# Substitutions in a nanobody against UPF0102 protein GCM10011594_07620

The target is UPF0102 protein GCM10011594_07620 from Actinomycetota.

Target sequence: MTATTDELGRRGEDLAVGFLERQGLVVISRNWRCREGEIDVVATDGIDQVVFCEVKTRSGTGFGTPAESVTPDKRRRLRRLAQLYLSQHVDRWVRVRFDVVAVLCRPGVPPTVEHVRAAF

Starting nanobody, numbered sequentially along the chain: QVQLQESGGGLVQAGGSLRLSCAASGNTSDLDQMGWYRQAPGKEREFVAGINGLGAKYYADSVKGRFTISRDNAKNTVYLQMNSLKPEDTAVYYCAVFLFTGGRGGGRDDYWGQGTQVTVSS

Computed backbone of the complex, before any changes:
């Protein structure tokens, strides 16, 4: 059965989280929301770095890079959301990094993950 | 690239105050996270205070209530007001900025000043 768009997004996010955890990150929040928007994934290295990750999931043979899909306006909003998250949920100084994880889920093919560290 | 220059250090008696300044120059359009670190002789560099682009301020436990960080965006300058100084505060104080350059190789550009000496005598 072909996954719906919502099911594809959930699968992609699950795959992205698993990938990030295999990279040694600890995921501390998923789909964090406030009045100004949402952050897909928040993770930490357990030491002094917090990673804010945008997850892009697709099922087709799209073109273009994951970093190019995050517009300058989206980058500004994500940075603003990250600062709000830190002020509310992190009581110590941390280094901040913004990543993009692109997940390609094609029917009949093992999914692939492309991770762009410090994408913006 | 960003260049950072600290100033305002010196010798002061315990209980006294100093105000450090860190002026940023060069390509400063991405200065979101600026902070102060310090390193005493024979010890590792440690975090002192930081400020983000929305003005949220963070302090090491050892300086809370005594130090205040602030920023003047018009001058691209961050300040550290240090009150009730103790001999344990003696260190070289460094200003830092953390920027991320992005891409598949994913990098982070850490910019540090050359440091300013703070010496607190008993």
């Amino acid at each position: 059965m072909t996954a719906t768009t919502d099911e594809l997004g959930r699968r992609g996010e699950d795959l992205a989280v698993g990938f990030l955890e295999r990279q040694g990150l600890v995921v501390i929040s998923r789909n964090w929301r406030c009045r100004e928007g949402e952050i897909d994934v928040v993770a930490t290295d357990g030491i002094d770095q917090v990673v804010f990750c945008e997850v892009k999931t697709r099922s087709g043979t799209g073109f273009g890079t994951p970093a190019e899909s995050v517009t300058p306006d989206k980058r500004r909003r994500l940075r603003r959301l990250a600062q709000l998250y830190l002020s509310q949920h992190v009581d110590r100084w941390v280094r901040v990094r913004f990543d993009v994880v692109a997940v390609l889920c094609r029917p009949g093919v093992p999914p692939t993950v492309e991770h762009v560290r410090a994408a913006f | 690239q960003v260049q950072l220059q600290e100033s305002g250090g010196g010798l002061v008696q315990a209980g006294g105050s100093l105000r450090l300044s860190c002026a940023a120059s060069g390509n400063t359009s991405d200065l979101d996270q600026m902070g102060w670190y310090r390193q005493a002789p024979g010890k590792e560099r440690e975090f002192v205070a930081g400020i983000n682009g929305l003005g949220a301020k963070y302090y090491a436990d050892s300086v809370k209530g005594r130090f205040t960080i602030s920023r003047d965006n018009a001058k691209n300058t961050v300040y550290l007001q240090m009150n009730s100084l103790k001999p344990e505060d003696t260190a070289v104080y460094y200003c830092a900025v953390f920027l991320f350059t992005g891409g598949r190789g994913g990098g982070r550009d850490d910019y540090w000043g050359q440091g300013t000496q703070v010496t607190v005598s008993s």

Every structure and outcome here reflects how a prediction model saw the interface, and none was measured in a laboratory.

## Variant 1

The nanobody received G to I at position 50, in CDR2, and G to S at position 106, in CDR3. It ranked worse than the starting design. Binder G50 had only grazed target W93, while G106 had brushed target R117 and A118. The variant could not be placed reliably on the target. Glycine leaves room for neighbors, so a branched isoleucine may have crowded the tryptophan, though the paired change left the cause open.

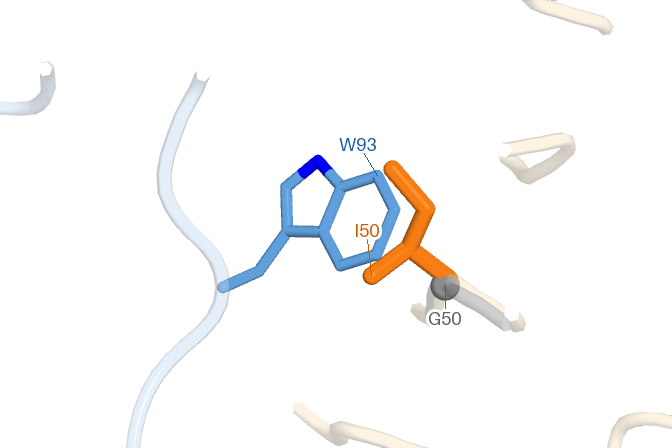
G to I at position 50 near target W93, with the variant laid onto the earlier pose, the old side chain gray, the new one orange and the target blue. Only one of the repeated predictions is pictured each time, with dashes for its possible hydrogen bonds; the discussion ignores those that don't recur across predictions.

## Variant 2

Q to L at position 33, in CDR1, was combined with G to Y at position 53, in CDR2. The pair underperformed the starting design in silico. Binder Q33 had rested against target W93 and V96 and hydrogen-bonded to the backbone of V94, a bond that a leucine side chain cannot make. Tyrosine added a large ring where glycine had just reached target Q83. With no dependable pose for the variant, either explanation remained possible.

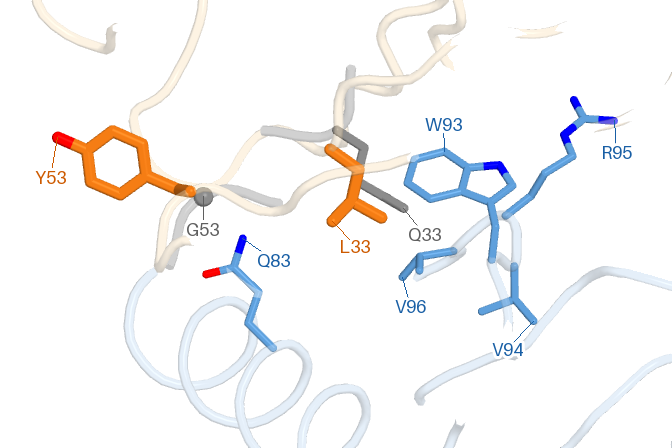
Q to L at position 33 and G to Y at position 53, with target Q83, W93, V94, R95 and V96.

## Variant 3

Two CDR2 substitutions came together, I to T at position 51 and G to I at position 53. They were computed to be unfavorable, so the starting design remained the running best. Binder I51 had made only marginal contact with target W93, as had G53 with target Q83. The variant's placement was uncertain, and such faint original contacts did not explain the result.

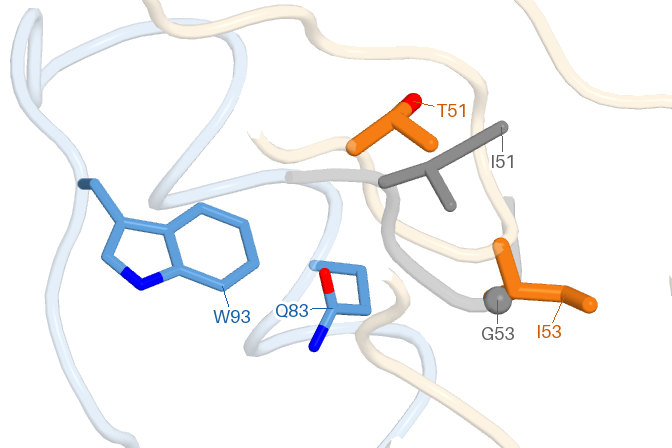
I to T at position 51 and G to I at position 53, with target Q83 and W93.

## Variant 4

This variant carried G to S at position 35, in CDR1, and G to Q at position 53. It ranked far better and became the running best, with both substitutions carried forward.

Binder G35 had lacked a consistent contact, whereas serine lay against target W93. The new Q53 settled against target Q83, which glycine had hardly reached. Elsewhere, binder D30 met target R79, Q33 met Q83 and F100 met Q49, although binder Y37 lost its hydrogen bond to W93 and binder F98 left that ring. Glutamine is flexible and polar, so it may have suited the polar surface of the target helix better than tyrosine or isoleucine. Neither substitution could be credited alone.

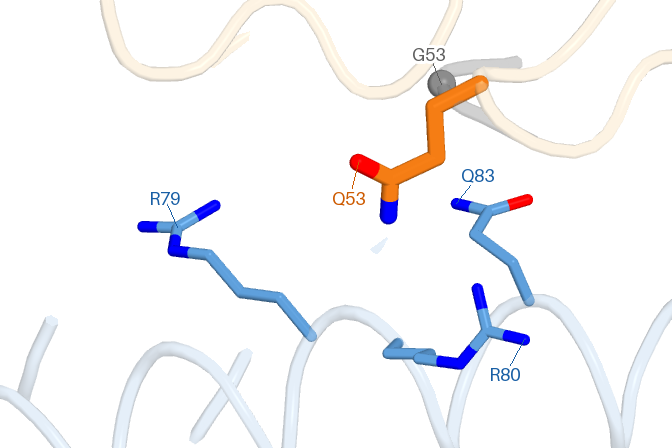
G to Q at position 53, with target R79, R80 and Q83.

## Variant 5

In CDR1, D to Y at position 32 was paired with S to W at position 35. The modelled interaction got much weaker than in the running best, and no trustworthy pose emerged. Binder D32 had formed a salt bridge with target R79, which neutral tyrosine cannot preserve. At position 35, the largest amino acid replaced a small one already touching target W93. Lost charge pairing and crowding were both plausible causes.

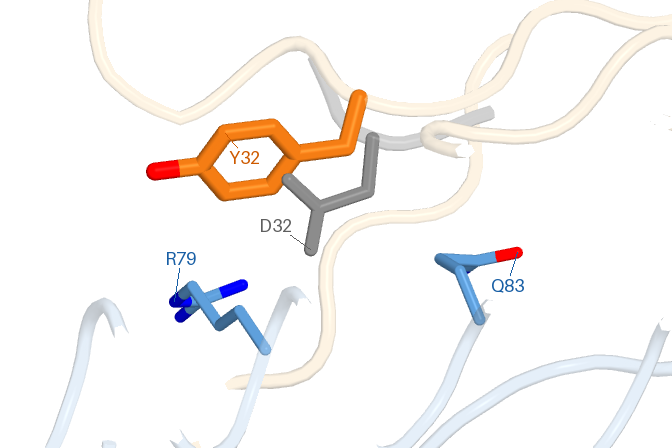
D to Y at position 32 near target R79 and Q83, with the variant laid onto the earlier pose.

## Variant 6

The substitutions were D to I at position 30, in CDR1, and S to G at position 35. This design was far inferior to the running best by the score. Binder D30 had leaned on target R79 and S35 on target W93, and neither replacement held a steady contact. Binder Y37 regained its hydrogen bond to W93, but binder D32, Q33 and L54 lost packing against target R79, Q83 and R80, respectively. Removing an acid beside an arginine may have loosened the hold along this helix.

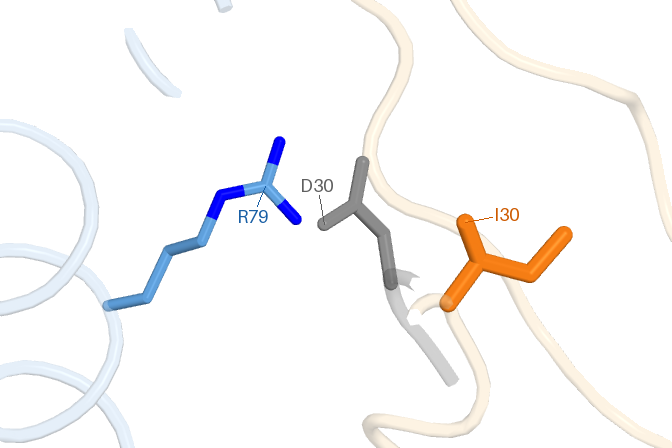
D to I at position 30, with target R79.

## Variant 7

N to L at position 52, in CDR2, came with R to K at position 108, in CDR3. The variant outperformed the running best in silico and replaced it, so both substitutions were kept.

Binder N52 had hydrogen-bonded to target Q83. Leucine instead lay against target L86, a natural hydrophobic partner, while the backbones of binder D32 and Q53 took up hydrogen bonds to Q83. Binder R108 had formed a salt bridge with target D48 but had also sat against the like-charged R95, and lysine engaged neither. Binder Y37 bonded to target W93 again, while binder Q33, L54 and F100 each gave up some packing. The gain may have come from the hydrophobic contact, from relief of repulsion, or from both.

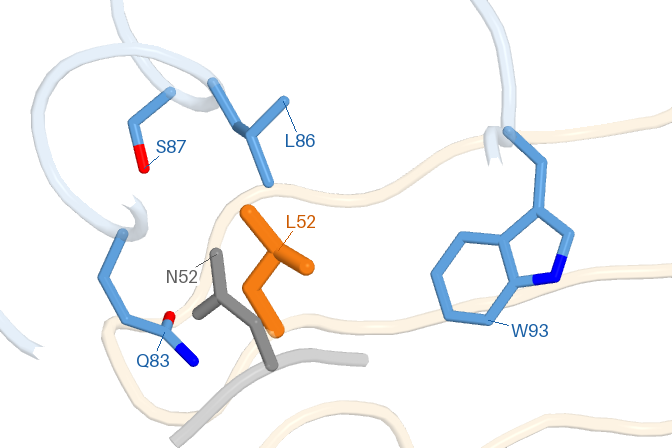
N to L at position 52, with target Q83, L86, S87 and W93.

## Variant 8

Here the nanobody took D to K at position 32 and I to Y at position 51. The combination was computed to be highly unfavorable relative to the running best. Binder D32 had held target R79 through a salt bridge and Q83 through a backbone hydrogen bond. The variant adopted a different pose, with K32 against target G46 and I47. Binder Y51 had no lasting contact, where isoleucine had skimmed target W93. A positive charge facing R79 could have disfavored the earlier pose, though the tyrosine may also have contributed.

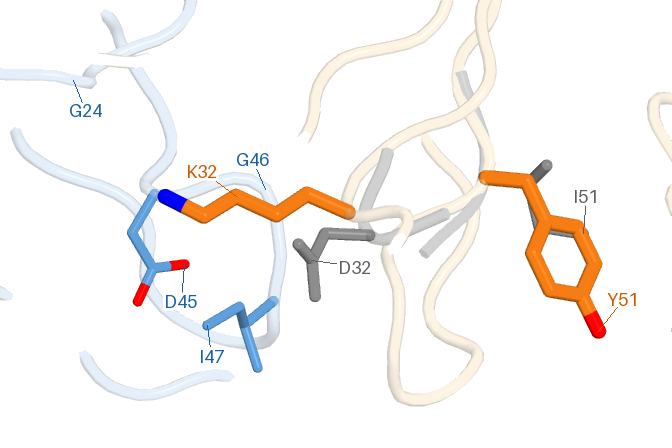
D to K at position 32 and I to Y at position 51, with target G24, D45, G46 and I47 and the old binder laid onto the new pose.

## Variant 9

S to G at position 35 was tried with R to S at position 104, in CDR3. The ranking was essentially unchanged, and the running best stayed. Glycine gave up the serine's contact with target W93, but binder F98 now reached that ring, perhaps compensating. Binder R104 had only brushed target A118 and A119, and its replacement found no regular partner.

Serine 35 therefore looked dispensable in this background. That pointed toward position 30 as the source of the loss in variant 6, although the two variants had different parents.

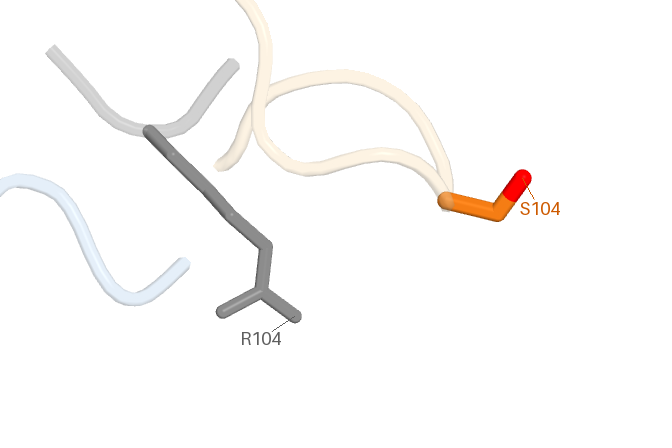
R to S at position 104, with the old binder laid onto the new pose and no target residue close enough to draw.

## Variant 10

L to I at position 54, in CDR2, was joined by F to P at position 98, in CDR3. The modelled interaction got stronger, and this became the running best with both substitutions retained.

Like the leucine before it, binder I54 lay against target Q83 and L84 and bonded to Q83 through its backbone. Binder F98 had touched target R95, whereas proline made no steady contact. Around them, binder L52 gained packing on target Q83 and W93, and D32 traded its backbone bond to Q83 for packing. Binder Y37 lost its bond to W93, and F100 left R79. The substituted residues' own contacts did not explain the gain, although proline may have helped by restricting the shape of CDR3.

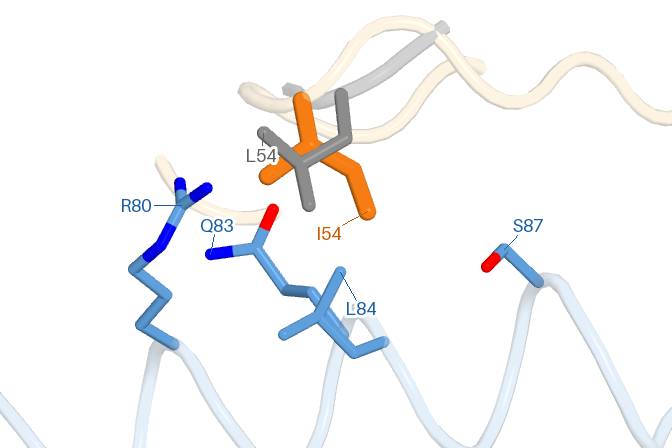
L to I at position 54, with target R80, Q83, L84 and S87.

## Variant 11

Both substitutions fell in CDR3, F to Y at position 100 and G to L at position 106. The variant was level with the running best by the score and was not adopted. Binder F100 had rested on target A119 and F120, while tyrosine rested on target R79 and V96. Binder L106 lost glycine's faint contact with target A118. Binder G103 gained a backbone-to-backbone hydrogen bond with A118, but D32 lost packing on R79. The loop seemed able to exchange contacts at little net cost.

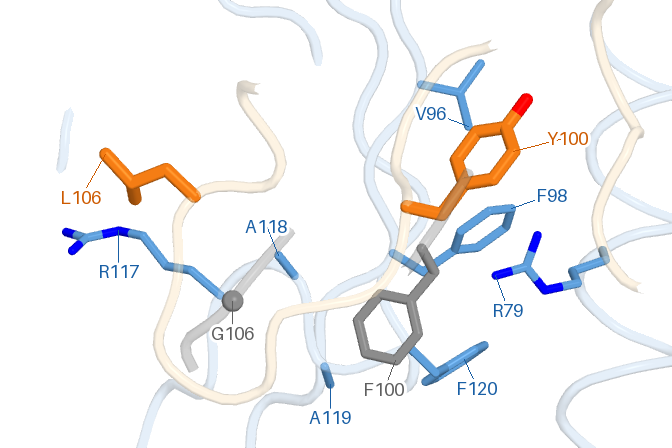
F to Y at position 100 and G to L at position 106, with target R79, V96, F98, R117, A118, A119 and F120.

## Variant 12

G to M at position 50 accompanied G to Q at position 105, in CDR3. The result ranked far worse than the running best. Binder M50 pressed on target W93, which glycine had barely reached. Binder Q105, at a previously unengaged position, met target R95 and hydrogen-bonded to the backbone of V96.

However, the pose shifted. Binder F100 gained target V96 and F98, but binder Q33 lost both its contact with W93 and its bond to the V94 backbone, and D32 left Q83. The new contacts apparently displaced more useful ones. As in variant 1, bulk at position 50 was a suspect.

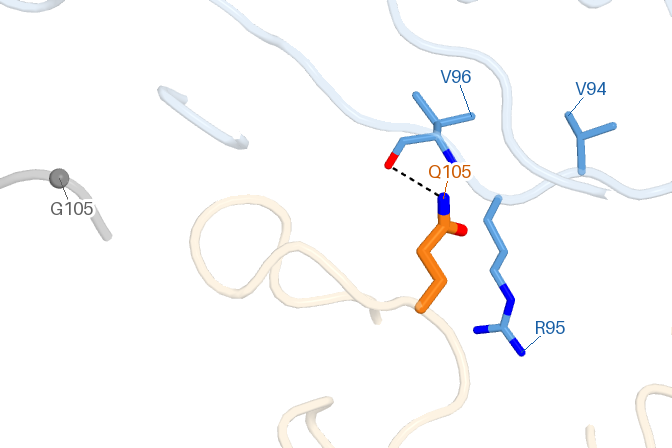
G to Q at position 105, with target V94, R95 and V96 and the old binder laid onto the new pose.

## Variant 13

This design combined S to N at position 35 with Q to L at position 53. It underperformed the running best in silico by a wide margin and could not be positioned with confidence. Asparagine may have been too large for the serine's place beside target W93. Binder Q53 had bonded to target Q83 through its backbone, which leucine could in principle also do, so that bond alone did not explain the loss. Still, tyrosine, isoleucine and leucine at position 53 had each appeared in a poorer variant, suggesting a preference for glutamine's flexible, polar side chain.

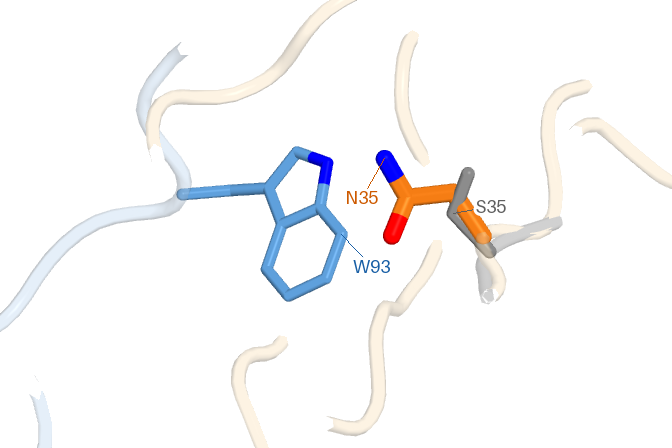
S to N at position 35 near target W93, with the variant laid onto the earlier pose.

## Variant 14

D to T at position 32 was made alongside I to Q at position 54. The predicted interaction got weaker than in the running best. Binder T32 still touched target Q83 but lost the aspartate's salt bridge and packing with R79. Binder Q54 stayed against target Q83 and L84, without isoleucine's backbone bond to Q83.

Binder Q33 and Y37 gained hydrogen bonds to target Q83 and W93, respectively, and L52 moved from Q83 to S87. Binder D30 left target R79, and F100 left A119. The new bonds probably could not make up for both acidic positions letting go of R79.

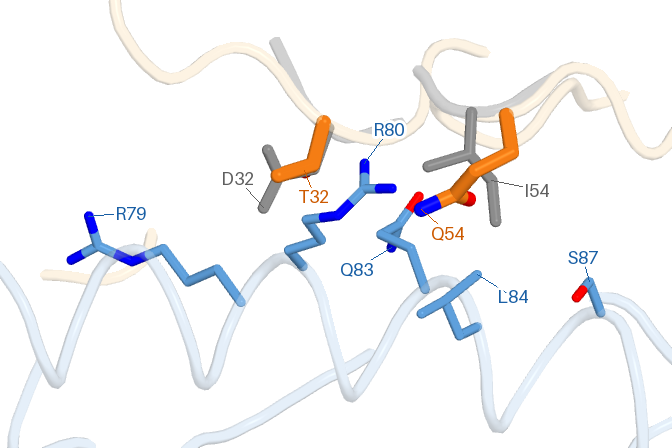
I to Q at position 54 and D to T at position 32, with target R79, R80, Q83, L84 and S87.

## Variant 15

CDR2 received I to P at position 54 and Y to F at position 58. These were computed to be strongly unfavorable against the running best. Binder P54 touched target R80 and Q83 but lost L84 and the backbone bond to Q83, and proline has no backbone NH to donate. Binder Y58 had hydrogen-bonded to the backbone of target L86 while lying along D91, R92 and W93. Phenylalanine, which lacks the hydroxyl, kept only W93.

The pose shifted, bringing binder Q33 to target R95 and V96, and L52 to V96. Binder D30, D32 and L52 lost target R79, Q83 and L86, respectively. The missing hydrogen bonds may have been holding CDR2 in register with the helix.

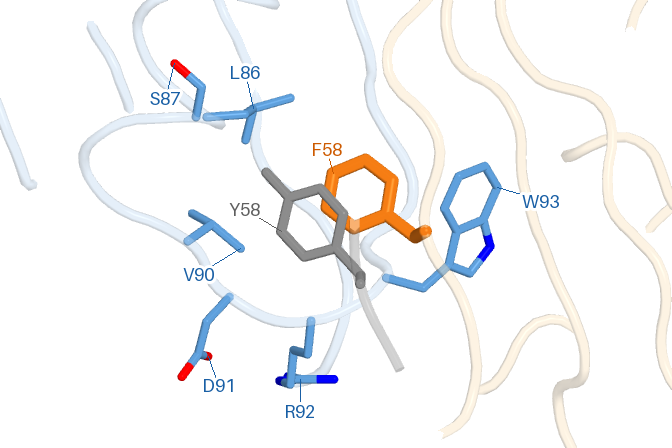
Y to F at position 58, with target L86, S87, V90, D91, R92 and W93.

## Variant 16

The nanobody took S to A at position 35 and G to A at position 106. It ranked about the same as the running best, which was kept. Binder A35 touched target W93 as serine had, suggesting that small size mattered more than the hydroxyl. Binder A106 lost glycine's slight contact with target A118. The pose shifted, and binder F100 left target A119 and gained R79, V96 and F98, with no evident net benefit.

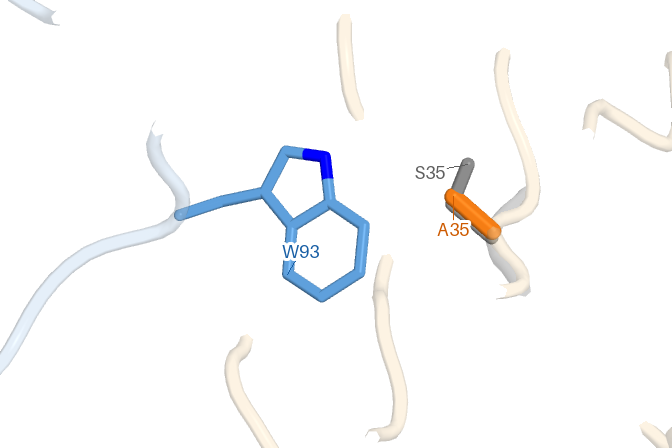
S to A at position 35, with target W93.

## The best design and what the target wants

Variant 10 was the best overall. It ranked far better than the start and had a confidently predicted interface. It carried G to S at position 35, N to L at 52, G to Q at 53, L to I at 54, F to P at 98 and R to K at 108.

Final sequence: QVQLQESGGGLVQAGGSLRLSCAASGNTSDLDQMSWYRQAPGKEREFVAGILQIGAKYYADSVKGRFTISRDNAKNTVYLQMNSLKPEDTAVYYCAVPLFTGGRGGGKDDYWGQGTQVTVSS

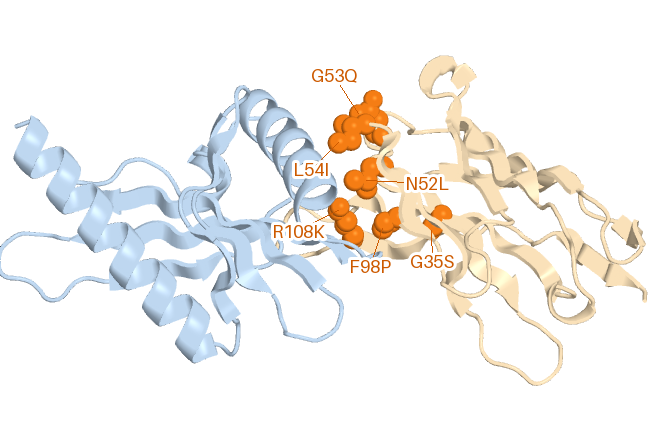
The whole final complex, with the target pale blue, the binder pale orange and side chains that differ from the start as orange spheres.

Substitutions always came in pairs, so the preferences at single positions are inferences. Along the target helix, the predictions favor acidic binder residues at 30 and 32, both of which formed salt bridges with target R79 in the final design. They favor glutamine at binder position 53, and hydrophobic residues at 52 and 54 to cover target L86 and L84, with the backbones of 53 and 54 bonding to target Q83.

Around target W93, the favored arrangement keeps binder F47, Q33 with its bond to the target's V94 backbone, and Y58 with its bond to the target's L86 backbone. It leaves glycine at binder position 50 and a small residue at 35, whether serine, alanine or glycine. In CDR3, the favored design pairs binder D110 with target R95 and has an aromatic residue at 100, while positions 104 and 106 appeared more tolerant.

The predictions argue against removing or reversing the negative charge facing target R79, crowding W93, placing large hydrophobic residues at binder position 53, replacing isoleucine at 51, or giving up CDR2's hydrogen bonds.